Designing a minibinder for a class I SAM-dependent methyltransferase

Our target is a class I SAM-dependent methyltransferase: MSAHPPSSIERESAERHGQQHACACVEPQPPGWRQRLAQWRREQLLRNALNEAGEPGLVLDVACGVGRYWPVLGEHGNRVILAADPSPDTLKHARTHHSTSLLTRIRTLQSSAFSIGLSANAVDCIVCSTLFQHLACAEHRMALLQEFQRVSRDTLIVVVRLAGRCNWVAGLATQAPGVGKNQLEAEFKAAGFKILMHQDVLPGIAATRVYVLRKLSQD

Our starting design is a 69-residue minibinder: SKFLKLIKKSGGPIPTKEQKEELKTLLFNLKQFKEYAKKYGLLSPKEFEELKEVIRELEEVLEEMERQD

Here is the predicted structure of the unmutated complex.
């Protein structure tokens, strides 16, 4: 099955049961159709975000995991996709789950999101759809933002979870700790980004938001 | 309905206008997803019935909110 380090199997099992999320931000997973709804919604918002970012030609999918969003990134015929994850086994596994046609558009890179093995201004846009939302520590969020600011020449698309958003529609709701909106937006500005747009994934039942950010001008 | 009870249980009111707009947006997305899931056969019959029931219950909540305005 897996040539992963010993702890990856334990993380995989915990993720199926939602236990790993309890330490950082995430409660038990919703029913199967709710997960499909959330994924469908996130895909719509990623398409919207890519459009707002100017349909970037060279995109880095950082902490890409199994490449859940590669199909969406590949919808634009001229886009080149770099996909980074710190686990080479995860990257190998991800490639077995996508069509050959899509994989011709994907270049994988073993890299930590905190120290991306690319030069400054190497890509047009960074997408961080998973890792950022799990970081409770402001120092870790800022470290990611600073590395993203270095590597992207233009835009950043991040998915976050906001505190204080009430999941008031019972039975569908998930409660998760999040980051205060004002603090998070101040962090974006301090890291050298301005906010182009944001969209909430499922208001009323999820506190998840997608931000589209632009690196402040160097002119 | 179950959703009406939980809204009342959650304590002091979130502004009714904000809740109403969030519910409208949620209903729009649920209905769009329902049509998408139907078109591509993404849900089992049981899951599809659950989705339809949730939509109906949320429509009841929205109607109640509109009566209270």
């Amino acid at each position: 099955m897996s040539a992963h380090p010993p702890s990856s199997i334990e993380r995989e099992s915990a993720e199926r049961h939602g236990q790993q999320h309890a330490c950082a931000c995430v409660e038990p997973q919703p029913p199967g159709w709710r997960q499909r709804l959330a994924q469908w919604r996130r895909e719509q918002l990623l398409r919207n975000a890519l459009n707002e970012a100017g349909e970037p030609g060279l995109v880095l999918d950082v902490a890409c995991g199994v490449g859940r969003y590669w199909p969406v990134l590949g919808e634009h015929g001229n886009r080149v996709i770099l996909a980074a994850d710190p686990s080479p086994d995860t990257l190998k596994h991800a490639r077995t789950h996508h069509s050959t046609s899509l994989l011709t558009r994907i270049r994988t890179l073993q890299s930590s999101a905190f120290s991306i093995g690319l030069s400054a201004n190497a890509v047009d846009c960074i997408v961080c759809s998973t890792l950022f939302q799990h970081l409770a520590c402001a120092e870790h969020r800022m470290a990611l933002l600073q590395e993203f600011q270095r590597v992207s020449r233009d835009t950043l698309i991040v998915v976050v979870r906001l505190a204080g958003r009430c999941n008031w529609v019972a039975g569908l709701a998930t409660q998760a700790p999040g980051v205060g909106k004002n603090q998070l937006e101040a962090e974006f500005k301090a890291a050298g980004f301005k906010i182009l747009m944001h969209q909430d994934v499922l208001p009323g039942i999820a506190a998840t938001r997608v931000y589209v950010l632009r690196k402040l001008s160097q002119d | 309905s179950k959703f009406l009870k939980l809204i009342k249980k959650s304590g002091g009111p979130i502004p009714t206008k904000e809740q109403k707009e969030e519910l409208k947006t949620l209903l729009f997305n649920l209905k769009q997803f329902k049509e998408y899931a139907k078109k591509y056969g993404l849900l089992s019959p049981k899951e599809f019935e659950e989705l339809k029931e949730v939509i109906r219950e949320l429509e009841e909540v929205l109607e109640e909110m509109e009566r209270q305005d």

The site has two sides. On one, a target helix presents Trp33, Leu37 and Trp40 alongside Arg36 and Arg41. On the other, target Trp168 and Val169 lie near a loop carrying Pro203 and Ile205.

Every structure and outcome here comes from computation, not measurement. Each candidate mutates the best design so far and is compared with it, and only improvements are carried forward.

Is Ile14 to Ser, with Leu42 to Trp, beneficial, detrimental or neutral? Neutral, by prediction. Position 14 has no lasting target contact either way. The tryptophan lies against target Arg36 and Trp40, where leucine only grazed Arg36, but the added contact brings no evident gain.

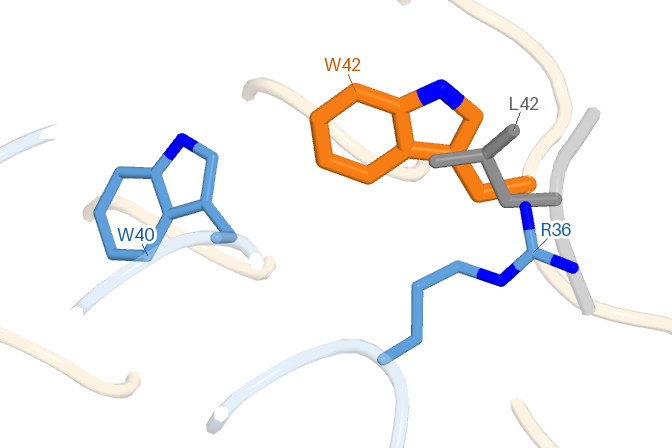
Leu42 to Trp beside target Arg36 and Trp40, with the old side chain gray, the new one orange and target residues blue. Here and below, any dashes link polar atoms that lie close in one sampled model; the text goes by what most predictions agree on, which may be fewer bonds.

Does Ser10 to Asn make the binder hold on more tightly? Seemingly not; its modelled grip stays similar. Neither side chain at this loop position settles against the target.

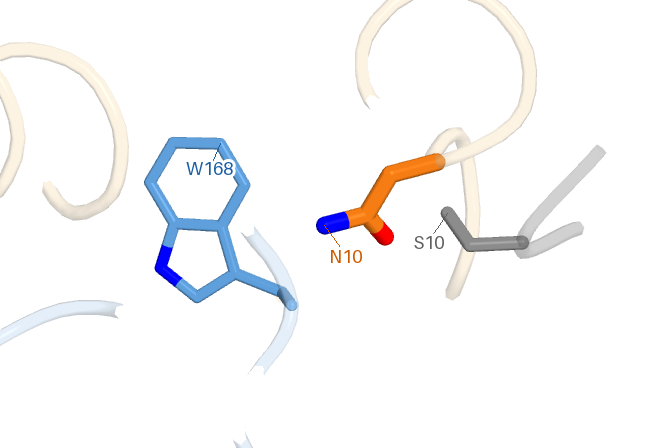
Ser10 to Asn, shown with target Trp168.

Does Gln19 to Trp improve recognition of the target? No, predicted recognition worsens sharply. Both residues, in helix 2, rest on target Trp168, but binder Glu22 loses its hydrogen bond to that tryptophan and binder Met65 loses its packing there. The bulky ring probably disturbs its neighbours' fit.

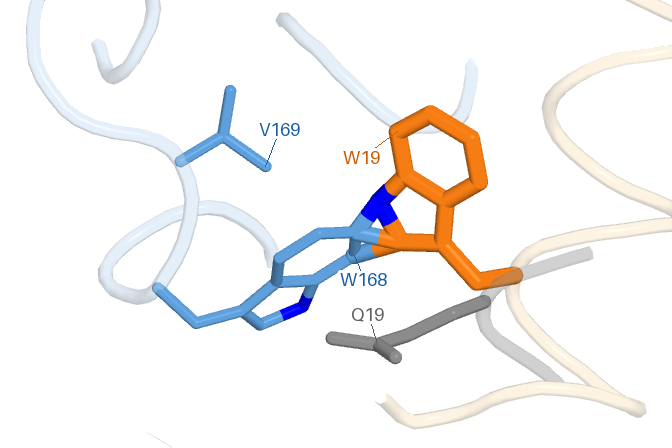
Gln19 to Trp, with target Trp168 and Val169.

How would you label Leu51 to Phe with Leu58 to Met, both in helix 3? Detrimental, in the model. Position 51 still meets target Trp33, and position 58 still only brushes target Val169. Binder Glu50, however, loses its hydrogen bond to Trp33, perhaps because phenylalanine crowds the ring, though neither mutation is tested alone.

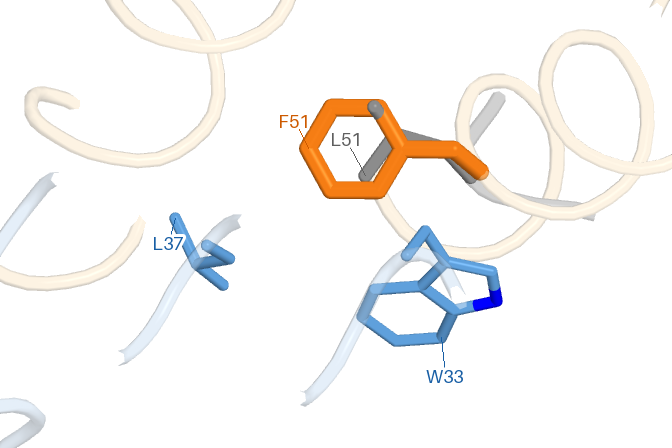
Leu51 to Phe, with target Trp33 and Leu37.

Does Phe3 to Val tighten the hold? Apparently not; the computed grip is much the same. This helix 1 position gives up faint contact with target Val169 and Gly171, while binder Leu6 reaches Gly171. Binder Glu50 again loses its hydrogen bond, so that loss need not be costly.

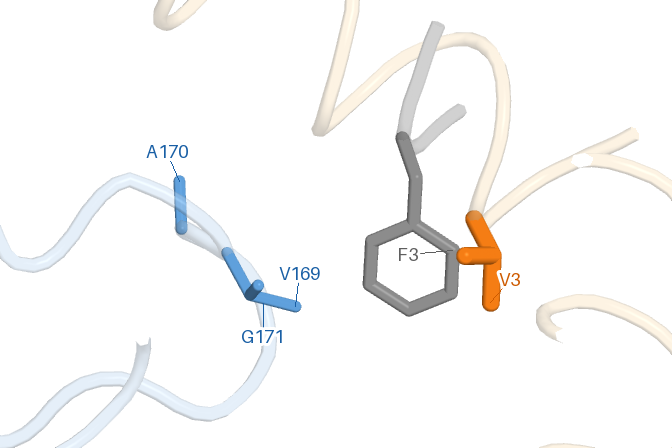
Phe3 to Val, with target Val169, Ala170 and Gly171.

Is the target better recognized with Glu22 to Val and Asn29 to Glu, both in helix 2? No, recognition is predicted to worsen. Glu29 gains a salt bridge to target Arg41, but valine cannot keep Glu22's salt bridge to target Arg165 or hydrogen bond to target Trp168. Binder Met65 also leaves Trp168. The losses seem to outweigh the new charge pair.

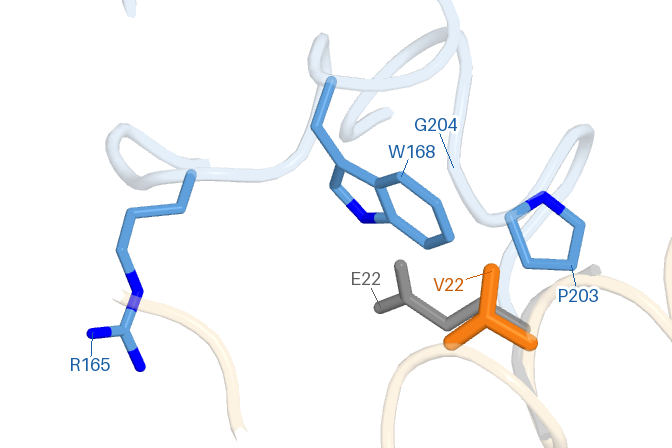
Glu22 to Val, with target Arg165, Trp168 and Pro203.

Does Leu58 to Tyr help, harm or change nothing? It helps, by prediction, and is carried forward. Leucine only skimmed target Val169 and Leu172, whereas tyrosine sits against Val169, although binder Val54 loses touch with Leu172. The long, rigid ring plausibly spans a gap that neither leucine nor methionine filled.

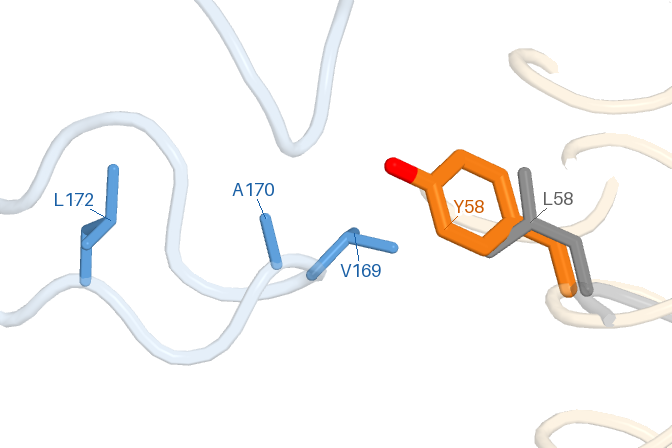
Leu58 to Tyr, with target Val169, Ala170 and Leu172.

Do Gln19 to Asp and Leu26 to Trp give a firmer grip? Seemingly not; the expected grip loosens greatly, and the binder can no longer be placed reliably. Gln19 lay against target Trp168, and Leu26, also in helix 2, nestled among target Val169, Leu202 and Ile205. Added charge or excess bulk could be responsible.

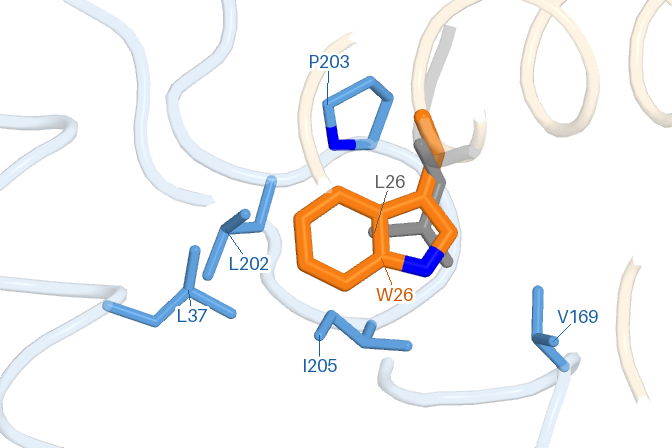
Leu26 to Trp, laid onto the earlier design's pose, with target Val169, Leu202 and Ile205.

Does recognition improve with Phe33 to Leu and Tyr36 to Ile? No, modelled recognition falls steeply, leaving no trustworthy binding arrangement. Both helix 2 rings leaned on target Trp40, and Phe33 also met target Arg36 and Leu37. Smaller aliphatic side chains probably cannot replace those broad faces.

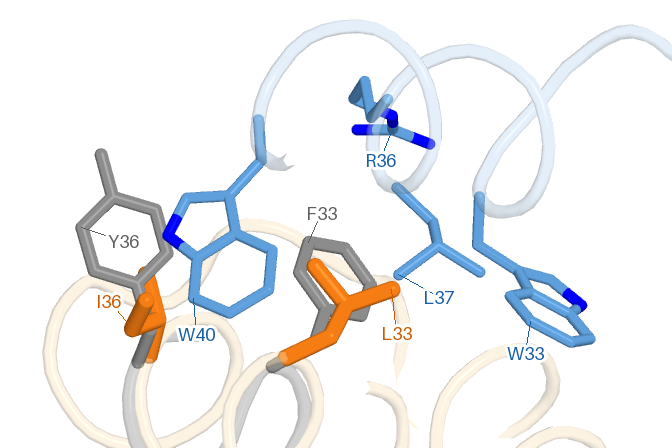
Phe33 to Leu and Tyr36 to Ile, laid onto the earlier pose, with target Arg36, Leu37 and Trp40.

Which label suits Phe33 to Ile with Tyr58 to Ile? Strongly detrimental, by prediction, with the binder's placement uncertain. The mutations remove the rings that met target Arg36, Leu37 and Trp40 on one side and Val169 on the other. Both candidates lacking binder Phe33 fare badly, which suggests that it matters without isolating it.

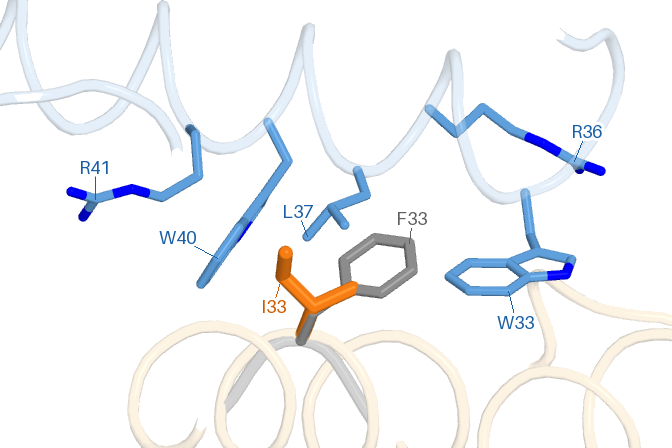
Phe33 to Ile, laid onto the earlier pose, with target Arg36, Leu37 and Trp40.

Will Glu22 to Trp with Met65 to Ser hold the target more tightly? It seems not; the computed hold is far weaker. Trp22 touches target Trp168, Pro203 and Gly204 but lacks glutamate's hydrogen bond to Trp168. In helix 3, little Ser65 loses methionine's contact with that same ring. Either loss may contribute.

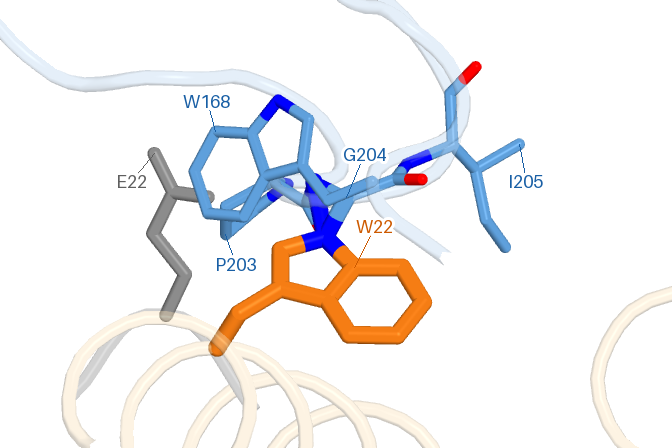
Glu22 to Trp, with target Trp168, Pro203 and Gly204.

Do Glu47 to Tyr and Glu50 to Phe sharpen recognition? No, predicted recognition is much poorer, and no dependable complex emerges. Both helix 3 glutamates lay against target Trp33, with Glu50 hydrogen bonding to it and Glu47 forming a salt bridge to target Arg36. Aromatic rings presumably cannot stand in for that polar network.

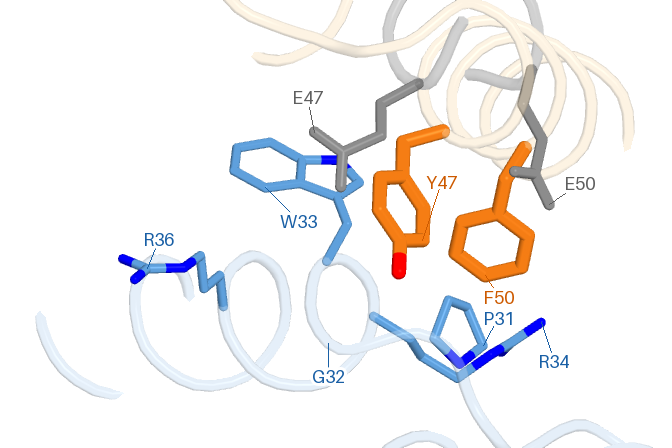
Glu47 to Tyr and Glu50 to Phe, with target Trp33 and Arg36.

Is Leu43 to Val a gain, a loss or neither? Neither, in the model. Leucine, in the loop before helix 3, presses on target Trp33, while the shorter valine only grazes it and target Arg36. Looser packing here appears tolerable.

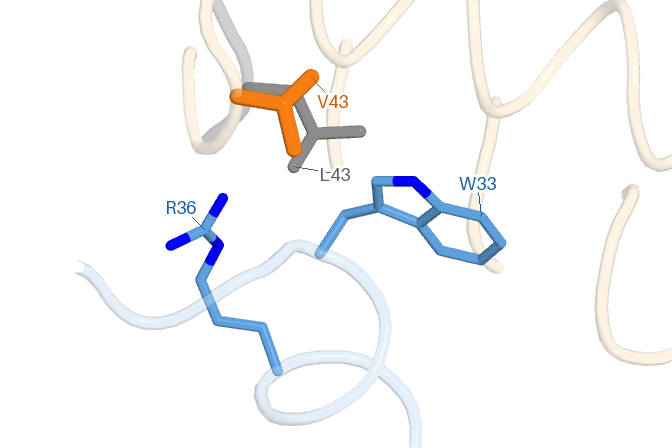
Leu43 to Val, with target Trp33 and Arg36.

Does the grip tighten with Leu43 to Tyr and Glu50 to Arg? Apparently not; it is predicted to loosen greatly. Tyr43 leaves target Trp33 and just brushes target Arg36, while Arg50 loses the hydrogen bond to Trp33 and scarcely reaches it. Binder Glu47 also slips off that ring, and although binder Leu30 gains contact, the fit around it seems disrupted.

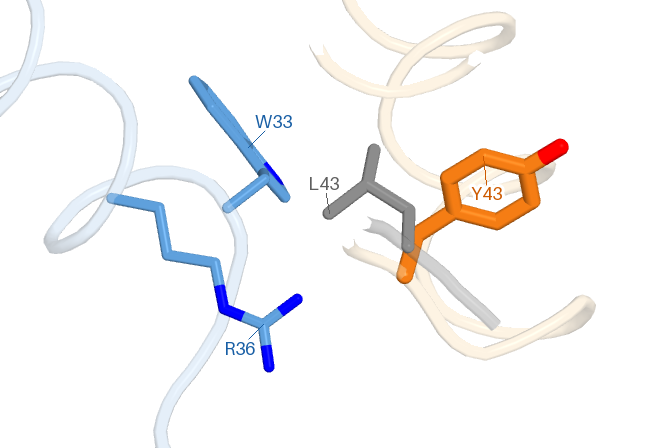
Leu43 to Tyr, with target Trp33 and Arg36.

Does Leu43 to Ile confer better recognition? No; computed recognition is essentially unaffected. Isoleucine, similarly sized and just as oily, preserves the contact with target Trp33.

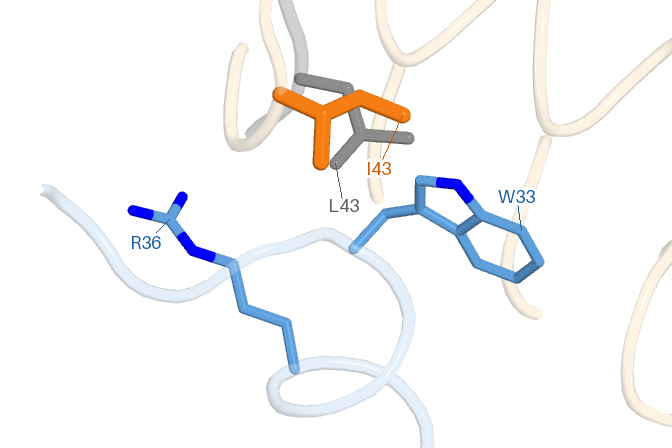
Leu43 to Ile, with target Trp33 and Arg36.

Would you call Asn29 to Ile with Leu42 to Val beneficial, detrimental or neutral? Beneficial, by prediction, and both join the best design so far. Ile29 gives up asparagine's hydrogen bond to target Arg41 but stays against it and also reaches target Pro203. Val42 keeps a backbone hydrogen bond to target Arg36. The new nonpolar contact is a plausible cause, though the two mutations' effects cannot be separated.

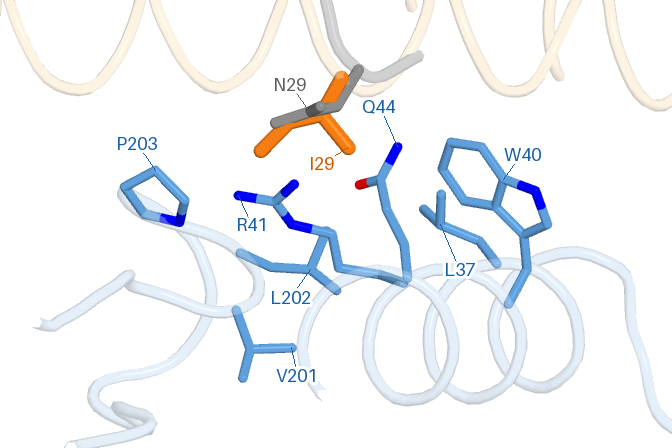
Asn29 to Ile, with target Arg41 and Pro203.

Do Ser10 to Asn and Tyr36 to Phe strengthen the hold? Seemingly not; the expected grip stays similar. Position 10 still has no stable contact, and phenylalanine meets target Trp40 as tyrosine did, suggesting that the hydroxyl is dispensable.

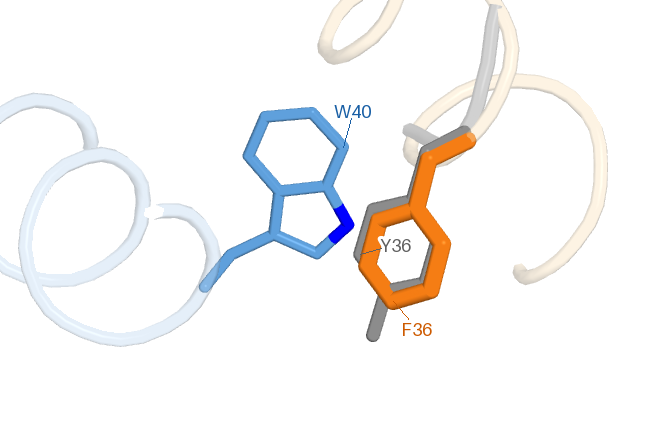
Tyr36 to Phe, with target Trp40.

Does Ser10 to Asn with Glu50 to Asp improve recognition? No; modelled recognition hardly changes. Position 10 again stays disengaged. Asp50 keeps the negative charge and the packing against target Trp33 without the hydrogen bond, another sign that this bond is optional.

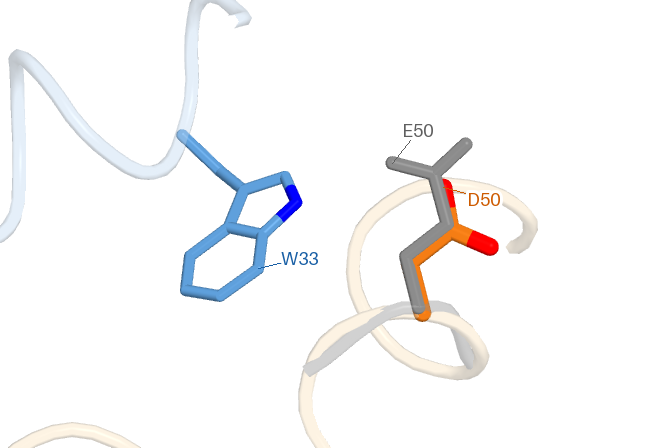
Glu50 to Asp, with target Trp33.

The best design overall carries Asn29 to Ile, Leu42 to Val and Leu58 to Tyr. It is predicted to be far better than the start, with a confidently modelled interface.

Its sequence is: SKFLKLIKKSGGPIPTKEQKEELKTLLFILKQFKEYAKKYGVLSPKEFEELKEVIREYEEVLEEMERQD

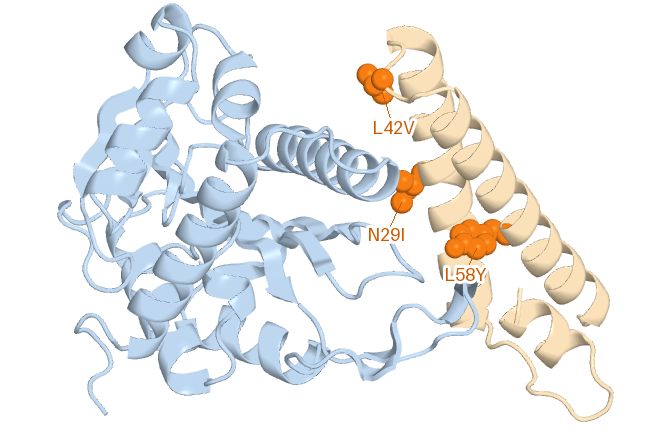
The final complex, with the target pale blue, the binder pale orange and side chains that differ from the start as orange spheres.

So what does this target want? The predictions favor a binder fitted closely around its tryptophans. At target Trp40, they favor aromatic rings: phenylalanine at binder position 33, and tyrosine or phenylalanine at 36. Around target Trp33, they favor aliphatic side chains at binder positions 43, 51 and 54, with acidic ones at 47 and 50. Around target Trp168, they favor keeping binder Gln19, Glu22 and Met65.

Between these anchors, the models prefer binder Leu26 and Tyr58 against target Val169, and binder Ile29, in company with Val42, reaching target Pro203. They disfavor tryptophan at binder position 19, along with combinations that enlarge 26 or 51, remove the ring at 33, replace Glu22, or swap the acids at 47 and 50 for aromatic or positive side chains. Extra bulk appears to pay where it closes a gap without unsettling the contacts around the target's tryptophans.